# An antibody Fv against human PPT2, one round at a time

We began with an antibody Fv that sat across loops, strands and helices of the human lysosomal thioesterase PPT2, with its heavy chain (HC) supplying most of the contact and its light chain (LC) alongside. Every structure and every change in binding you will hear about was computed, not measured.

Target: SYKPVIVVHGLFDSSYSFRHLLEYINETHPGTVVTVLDLFDGRESLRPLWEQVQGFREAVVPIMAKAPQGVHLICYSQGGLVCRALLSVMDDHNVDSFISLSSPQMGQYGDTDYLKWLFPTSMRSNLYRICYSPWGQEFSICNYWHDPHHDDLYLNASSFLALINGERDHPNATVWRKNFLRVGHLVLIGGPDDGVITPWQSSFFGFYDANETVLEMEEQLVYLRDSFGLKTLLARGAIVRCPMAGISHTAWHSNRTLYETCIEPWLS

Starting design: VH: QVQLVQSGAEVKKPGSSVKVSCKASGGTFSNYAISWVRQAPGQGLEYLGYIIPIYGTANYNEKFKGRVTITADKSTSTAYMELSSLRSEDTAVYYCARGSKYFDWTPYYMDVWGQGTMVTVSS VL: DVVMTQSPLSLPVTLGQPASISCRSSQSLVHSDGNTYLYWFQQRPGQSPRRLIYKVSNRDSGVPDRFSGSGSGTDFTLKISRVEAEDVGVYYCMQGTHWPPTFGQGTKLEIK

Predicted structure:
């Protein structure tokens, strides 16, 4: 039989968005137990990401306990950051495939309708004033805001991303790295037509330098220092990169070609 | 510098399939997008789809209704385009084109083009 | 699909005179990353297309200075400051901002 699948949704999202993905899994892997976690839905997805990680951890423990052979994670958008942190803080997780579905793994530096809704007068050039304040860090989207032109503020103020990336000292960093490295495969999915994740290469651990030139994963300091295990995973052959053009941000979990190409092979 | 060399002209009957090859020489192949574009006689250009060989990811223009398949063989630096259920309106020159590295820009950059492959579909 | 409309479709020009080709898109070509993925290709008789201009205004290596691109949003222009005999051919605009990429109909440039 197939390993159970746990699905973690993104910002302003809920479990119902994954209906098509559930359908595809049922067609190709009949009998697979799929759980779409119904936590931090809608507006609750704005709560600090560490709070979300704690809540999702509590939800996944019994699922993992019932599946000693392992589980798979499919984590969409903001949910991919929740899942990466989860894999770092759980010393007993049994995740085989961590499938990151268009997630801002190295951060976000893009104007979105969500940001304009939250902060109506903001632009990406001035949002650092809000996000890199104690008040701003109480919002999940600011927990992974990454302004390449204010890296010093990011390093000092980020309560989440700078920590899970090992960009700022933390007493648990070594343990977090060890825990994350127990994952079987890291499957990175994204593409240039996403329209929300900026740069779209953030889904592959790429990101802007100070001139807004995108540097790929292998050029990032966090990779070169192997601060949370990316270099080790790549050397082990455990990182799968699956870029696909032609898919908008809301369509990643409802595109059959994407599912068959990038997700299905990893749901053993 | 990099050069894309395509397979030779083909004459096909309606309902059959054609597979056109595109071999890269003089440069790197696998981490660049390889696009396919066609041009009917006396007509404009029409995008078919692409592949990124190092990742094996491909996507297609929906106008071809699942008739097109694009593949790559990294060991021979060769991309392939197969078009099935051929119709007379598929008579065209088929071009492959290389884009920038997938991380630099979009896969549609198409800075280097093959010489073209004439496919004639006639009864 | 984004519709790309070129004007004129036929452009007879006297040698040494300027030429201008218009390209309009049915949607904005400004990408979420702030770039505009509008390209110009030249196809000389019997040859494969050759890219001239990428991202609205950037000339490719080996493209003469007499070619220039401009525009924003939905309206774009390719200009040739002084047409030469070697410029005969068909010119296509193409957008790469929206899936799938789409081409204009082409503009046939001829010497009068």
């Amino acid at each position: 039989s197939y390993k159970p699948v746990i699905v973690v949704h993104g910002l302003f999202d809920s479990s119902y968005s994954f209906r098509h993905l559930l359908e595809y899994i049922n067609e190709t892997h009949p009998g697979t137990v799929v759980t779409v976690l119904d936590l931090f839905d809608g507006r609750e997805s704005l709560r600090p990401l560490w709070e979300q990680v704690q809540g999702f951890r509590e939800a996944v423990v019994p699922i993992m306990a019932k599946a000693p052979q392992g589980v798979h994670l499919i984590c969409y958008s903001q949910g991919g950051l929740v899942c990466r942190a989860l894999l770092s803080v759980m010393d007993d997780h049994n995740v085989d495939s961590f499938i990151s579905l268009s997630s801002p793994q190295m951060g976000q530096y893009g104007d979105t309708d969500y940001l304009k809704w939250l902060f109506p007068t903001s632009m990406r050039s001035n949002l650092y004033r809000i996000c890199y304040s104690p008040w701003g860090q109480e919002f999940s989207i600011c927990n992974y805001w990454h302004d390449p032109h204010h890296d010093d503020l990011y390093l000092n103020a980020s309560s989440f991303l700078a920590l899970i990336n090992g960009e700022r000292d933390h007493p648990n960093a070594t343990v977090w790295r060890k825990n994350f490295l127990r994952v079987g495969h890291l499957v990175l999915i994204g593409g240039p037509d996403d329209g929300v994740i900026t740069p779209w290469q953030s889904s592959f651990f790429g990101f802007y330098d100070a001139n807004e030139t995108v540097l790929e994963m292998e050029e990032q300091l966090v990779y070169l220092r192997d601060s949370f295990g990316l270099k080790t995973l790549l050397a082990r052959g455990a990182i799968v990169r699956c870029p696909m053009a032609g898919i908008s941000h809301t369509a990643w979990h409802s595109n059959r070609t994407l599912y068959e190409t990038c997700i299905e092979p990893w749901l053993s | 510098q990099v050069q894309l060399v395509q397979s030779g002209a083909e004459v096909k009957k309606p309902g059959s399939s054609v597979k056109v090859s595109c071999k890269a020489s003089g440069g790197t192949f696998s981490n660049y997008a390889i696009s396919w574009v066609r041009q009917a006689p006396g007509q404009g250009l029409e995008y078919l789809g692409y592949i990124i060989p190092i990742y094996g990811t491909a996507n297609y223009n929906e106008k071809f209704k699942g008739r097109v398949t694009i593949t790559a063989d990294k060991s021979t630096s060769t991309a392939y385009m197969e078009l099935s259920s051929l119709r007379s309106e598929d008579t065209a020159v088929y071009y492959c084109a290389r884009g920038s590295k997938y991380f630099d820009w979009t896969p549609y950059y198409m800075d280097v083009w093959g010489q073209g492959t004439m496919v004639t579909v006639s009864s | 699909d984004v519709v790309m409309t070129q004007s004129p479709l036929s452009l007879p020009v006297t040698l040494g005179q300027p030429a201008s080709i218009s390209c309009r898109s049915s949607q904005s070509l400004v990408h979420s990353d702030g770039n505009t993925y509008l390209y110009w290709f030249q196809q000389r008789p019997g040859q494969s297309p050759r890219r001239l201009i990428y991202k609205v205004s950037n000339r490719d290596s080996g493209v003469p200075d007499r070619f220039s691109g401009s525009g924003s949003g939905t309206d774009f222009t390719l200009k040739i400051s002084r047409v030469e005999a070697e410029d005969v051919g068909v010119y296509y605009c193409m957008q790469g901002t929206h899936w799938p990429p789409t081409f204009g109909q082409g503009t046939k440039l001829e010497i009068k």

Numbering is sequential along each chain, and residues without HC or LC belong to PPT2. CDR-H2 lay along R241 to A245, hydrogen-bonding to the backbone. In CDR-H3, HC F103 rested against Q201 and E216, while HC Y108 and LC H31 met the loop carrying P192 and D193.

## Round 1

We opened with HC I54E + HC N59H + HC Y102W + HC W105S + LC H98Y. HC N59 had hydrogen-bonded to the A245 backbone and HC Y102 had touched P243; the others had no lasting contact.

The consequence was greatly strengthened predicted binding, and this became our baseline, the best design so far. HC W102 spanned W200, F204 and P243, while HC H59 kept the backbone bond and added M244 and G246. The larger indole plausibly suited that aromatic patch, though no single mutation could take the credit.

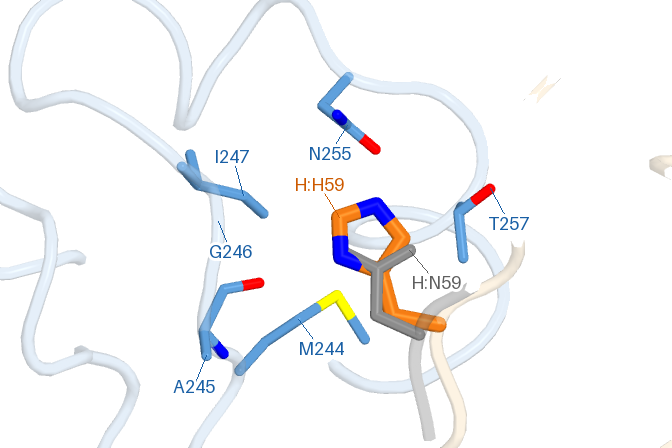
Here is HC N59H near M244, A245 and G246, with the old side chain gray, the new one orange and target residues blue. Dashes in these pictures mark polar contacts in a single prediction; the text follows the consensus of the predictions, so the two can differ.

## Round 2

Next came HC T57V + HC H59N. The threonine had touched C242 and T261 and bonded to the P243 backbone; the histidine had engaged M244 through G246.

Benchmarked against the baseline, this variant ranked far lower for predicted binding and was dropped. It could not be reliably placed on PPT2. Since the starting design had accommodated HC N59, suspicion fell on the valine, which lacks threonine's hydrogen-bonding hydroxyl.

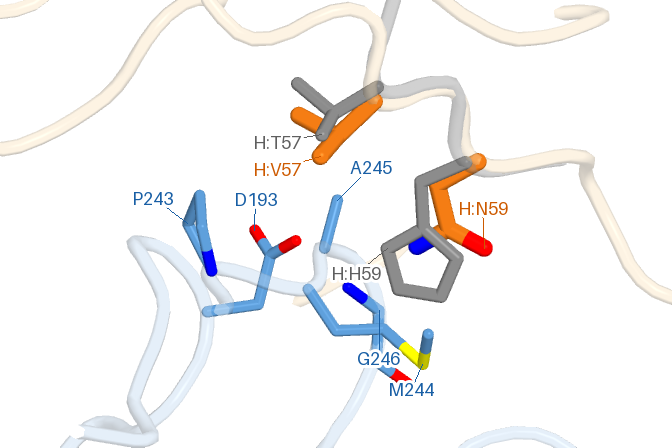
HC T57V + HC H59N appear near P243 to G246, with the old binder laid onto the new pose.

## Round 3

Then came HC H59N + HC F103L. The histidine had lain along M244 to G246, and the phenylalanine had covered Q201, V214, L215 and E216.

In this binder, the pair sharply reduced predicted binding, so the baseline stayed. Leucine kept the backbone bond to Q201 but packed against W200 and F204, while HC N59 held only A245. HC D104 also came near the like-charged E216. Losing the ring's broad cover of that strand was a likely cost.

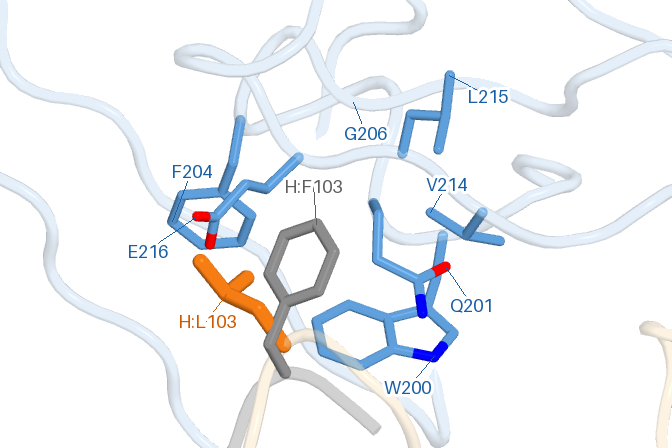
HC F103L is shown among W200, Q201, F204 and V214 to E216.

## Round 4

Now consider HC A33Y + LC H31R. The alanine had made no steady contact, and the histidine had hydrogen-bonded to D193 and the P192 backbone.

The predicted outcome was a far more stable complex, and both mutations were carried forward. HC Y33 reached A245, while LC R31 kept the P192 bond and formed a salt bridge with D193. LC S32 gained bonds to D111 and T198, although HC H59 let go of M244 and A245. Filling space and pairing charges may both have helped.

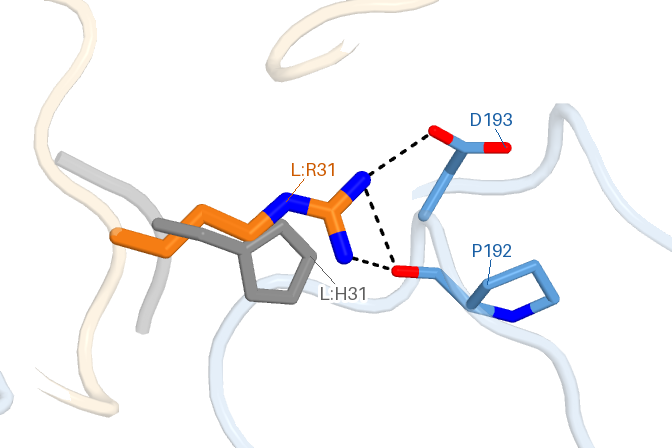
LC H31R appears beside P192 and D193, with the old binder laid onto the new pose.

## Round 5

This round brought HC H59N + LC S32Y + LC Y98R. HC H59 had held G246, LC S32 had contacted G110, D111 and T198, and LC Y98 had grazed D193.

Versus the baseline, predicted binding was about equivalent, and nothing was adopted. LC Y32 lay against G195, V196 and T198 and bonded to the I197 backbone, perhaps an even trade. HC N59 bonded to A245, and LC R98 only brushed D193.

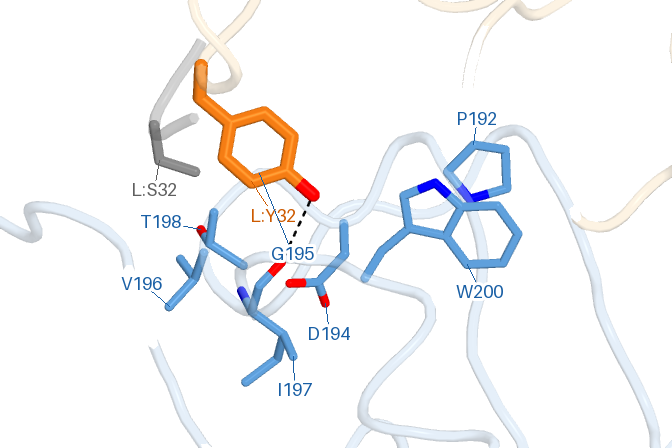
LC S32Y is shown with G195, V196, I197 and T198.

## Round 6

LC Y98Q came alone, replacing the tyrosine that had skimmed D193.

Its consequence was essentially preserved binding in the prediction, and the baseline held. Glutamine made no steady contact, suggesting that the ring had contributed little.

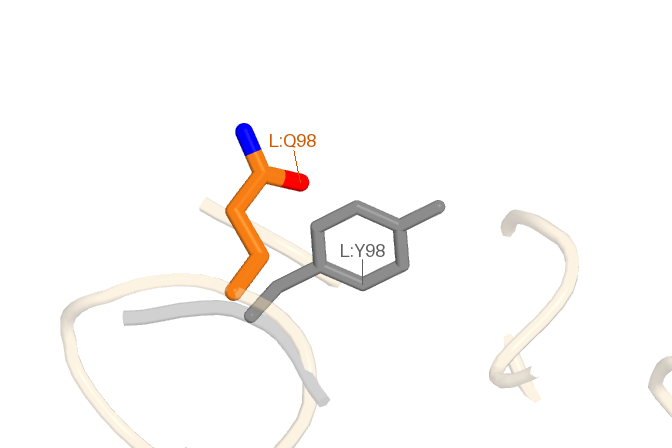
This is LC Y98Q, with no target residue close enough to draw.

## Round 7

HC H59N + LC Y98H restored starting residues where histidine had held G246 and tyrosine had grazed D193.

Set against the baseline, the variant ranked about equally for predicted binding and was not kept. HC N59 bonded to the A245 backbone, and LC H98 had no steady partner. Apparently neither of the round 1 substitutions at these positions was needed here.

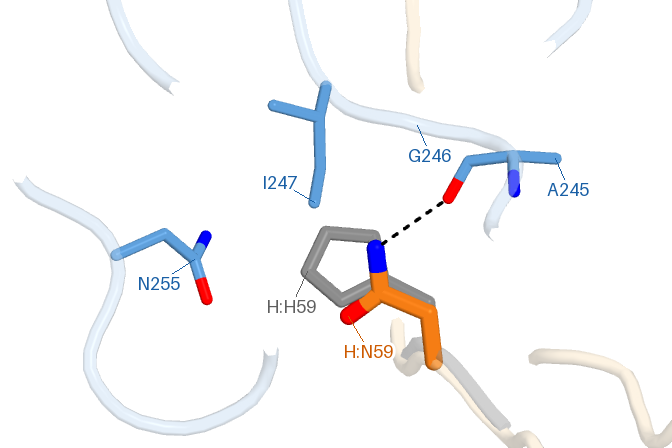
HC H59N is shown beside A245, G246 and I247.

## Round 8

HC D104M replaced an aspartate that had only brushed W200 and Q201.

In this binder, the mutation reduced predicted binding and was discarded. Methionine merely grazed Q201, so the contacts did not explain the loss. Perhaps a polar residue better suited this part of the loop.

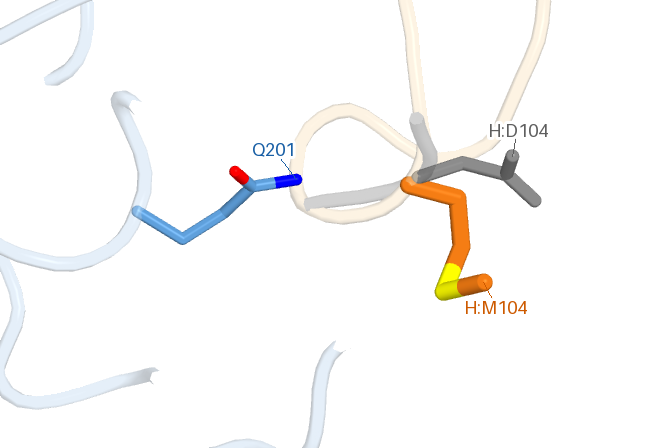
HC D104M appears next to Q201.

## Round 9

Next was HC Y33A + HC H59S + LC R31H. The tyrosine had touched A245, the histidine G246, and the arginine P192 and D193.

The outcome was a less stable modelled complex, so the baseline stood. HC S59 engaged A245, but HC A33 lost contact and LC H31 scarcely reached P192. HC Y50 also lost its bond to A245. That fitted a benefit from the round 4 pair, although the serine's share remained unknown.

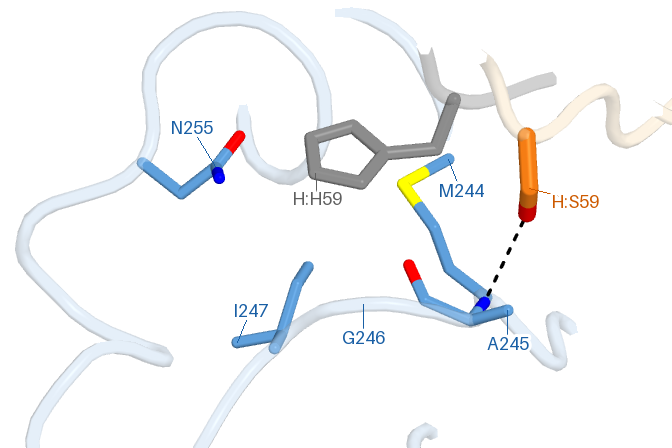
HC H59S is shown with M244, A245 and G246.

## Round 10

We moved to HC H59N + HC G99T + HC M110F. The histidine had held G246, while neither CDR-H3 residue had steadily touched PPT2.

Versus the baseline, predicted binding was stronger, and this became the new baseline. HC N59 bonded to the A245 backbone, and LC W99 gained contact with D193. HC T99 and HC F110 stayed off the target, so any benefit from them was presumably indirect, perhaps through supporting the loop.

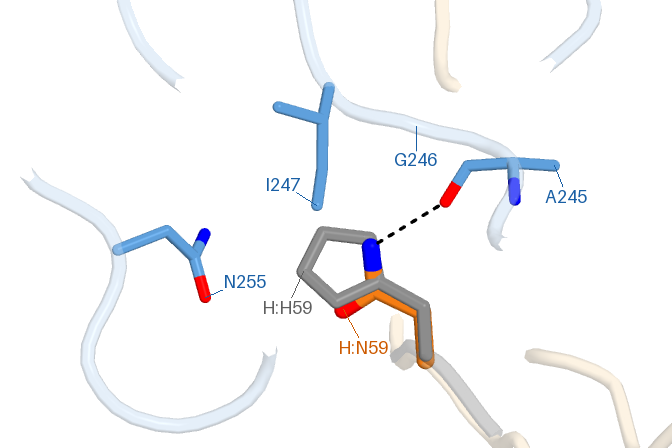
HC H59N appears with A245, G246, I247 and N255.

## Round 11

HC T99G + HC F110M + LC D33S reverted those two noncontacting HC residues and replaced an aspartate whose backbone had bonded to R124.

The consequence was weakened predicted binding, and the variant was set aside. LC S33 kept the backbone bond, but LC S32 lost its packing against T198. The reversions, the lost negative charge near R124, or both could have been responsible.

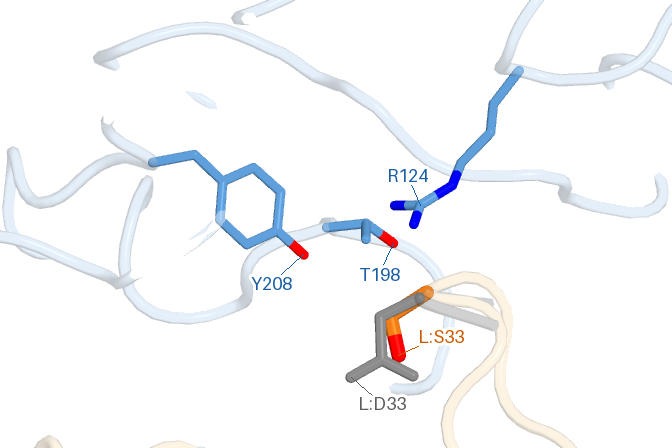
LC D33S is shown with R124, T198 and Y208.

## Round 12

In HC T99G + HC F110M + LC T97S, the same reversions accompanied a change to a threonine that had grazed D193.

Benchmarked against the baseline, this variant ranked about equally for predicted binding and was not adopted. LC S97 still grazed D193, and LC R31 lost its salt bridge. The contacts did not explain the tie, which cautioned against calling either that bridge or the HC pair indispensable.

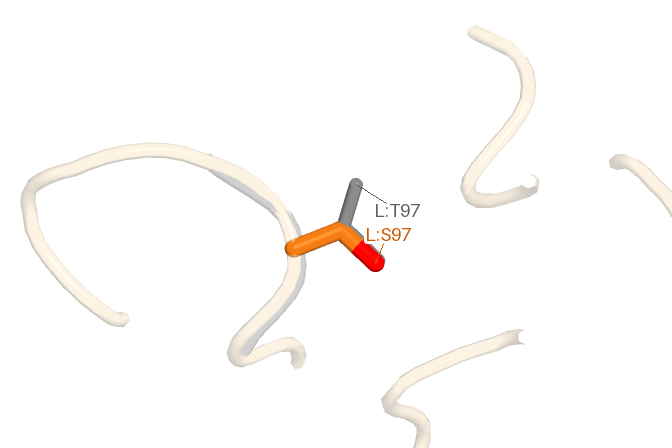
This is LC T97S, with no target residue near enough to draw.

## Round 13

HC T99G + HC F110M + LC Y98Q changed residues that had all lacked steady target contact.

In this binder, the combination slightly reduced predicted binding, leaving the baseline in place. The replacements made no steady contact either. Because LC Y98Q alone had been neutral, the dip hinted at modest support from the HC pair.

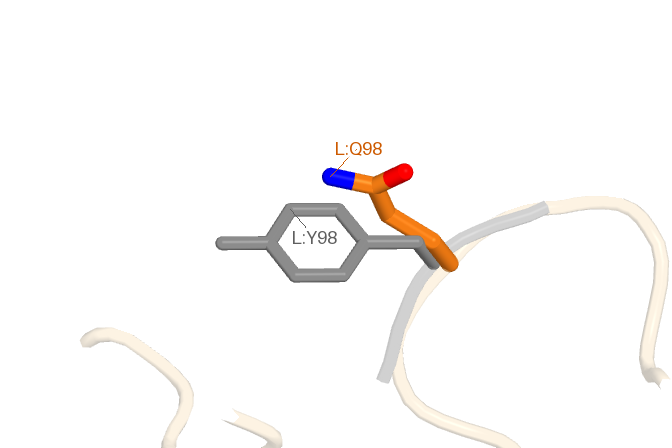
LC Y98Q appears with no target residue in drawing range.

## Round 14

HC T99G + HC Y109G + HC F110M likewise altered residues without a steady hold on PPT2.

The predicted outcome was a destabilized complex, and the baseline remained. None of the new residues engaged the target, although HC Y108 gained contact with A245. Glycines near both ends of CDR-H3 may have left it too flexible.

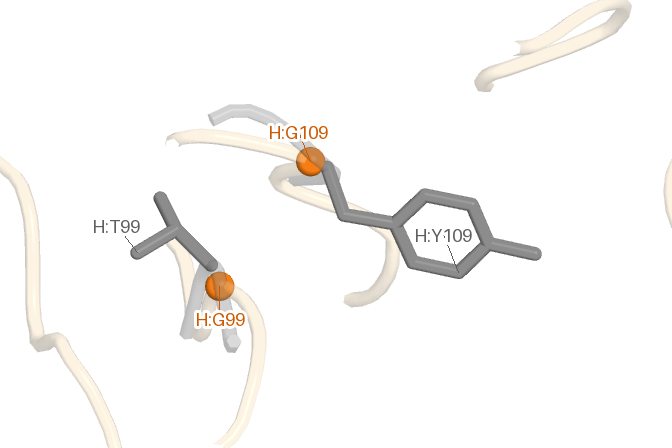
HC T99G + HC Y109G are shown, with no target residue close enough to include.

## Round 15

LC D33N swapped an acid for an amide where the backbone had bonded to R124.

Versus the baseline, predicted binding was weaker, and the aspartate stayed. The backbone bond survived, but HC S105 lost its bond to Q201 and HC Y108 lost D193, despite new packing elsewhere. Both neutral replacements of LC D33 appeared in poorer variants, suggesting that its charge mattered, possibly by attracting R124.

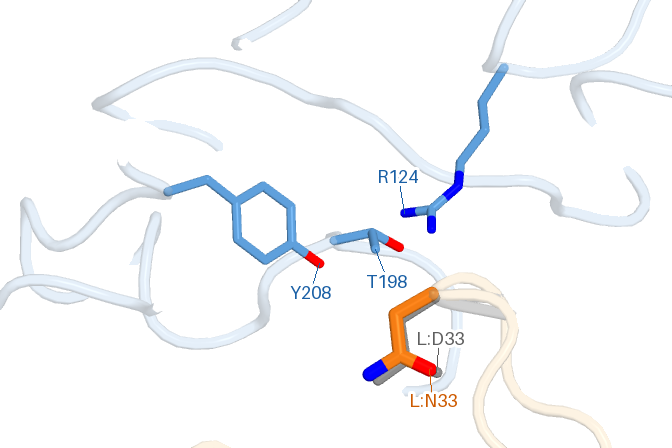
LC D33N is shown with R124, T198 and Y208.

## What the predictions favored

The best design came from round 10. It ranked far above the start for predicted binding, with a confidently modelled interface, and carried HC A33Y + HC I54E + HC G99T + HC Y102W + HC W105S + HC M110F + LC H31R + LC H98Y.

Final design: VH: QVQLVQSGAEVKKPGSSVKVSCKASGGTFSNYYISWVRQAPGQGLEYLGYIIPEYGTANYNEKFKGRVTITADKSTSTAYMELSSLRSEDTAVYYCARTSKWFDSTPYYFDVWGQGTMVTVSS VL: DVVMTQSPLSLPVTLGQPASISCRSSQSLVRSDGNTYLYWFQQRPGQSPRRLIYKVSNRDSGVPDRFSGSGSGTDFTLKISRVEAEDVGVYYCMQGTYWPPTFGQGTKLEIK

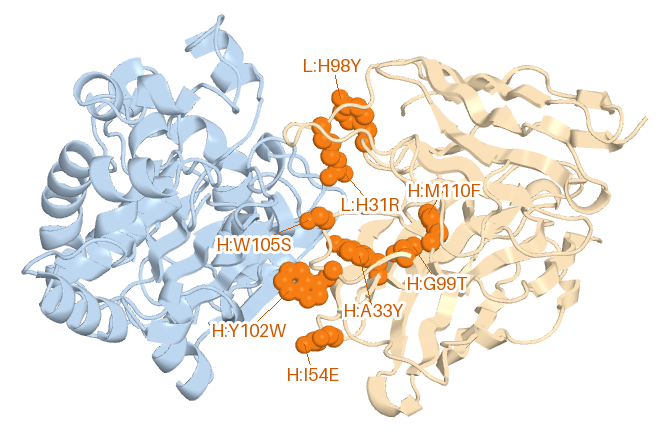
The whole final complex shows PPT2 in pale blue and the binder in pale orange, with side chains that differ from the start as orange spheres.

So what did this target want? The predictions favored large aromatics in CDR-H3, with HC W102 over W200, F204 and P243, and HC F103 across Q201 and V214 to E216. They favored hydrogen-bonding side chains at HC Y50, HC T57 and HC N59 along the P243 to A245 backbone, with HC Y33 packed alongside; histidine also served at HC position 59. Around D193, they favored positive LC R31 and the hydroxyl-bearing ring of HC Y108, and near R124, acidic LC D33. HC T99 and HC F110 may have helped indirectly, while LC position 98 was permissive.

The clearest things to avoid were HC D104M and LC D33N, each predicted to weaken binding alone. With less certainty, because the mutations came in groups, the predictions also disfavored removing the hydroxyl of HC T57, trading the ring of HC F103 for leucine, and loading the base of CDR-H3 with glycine.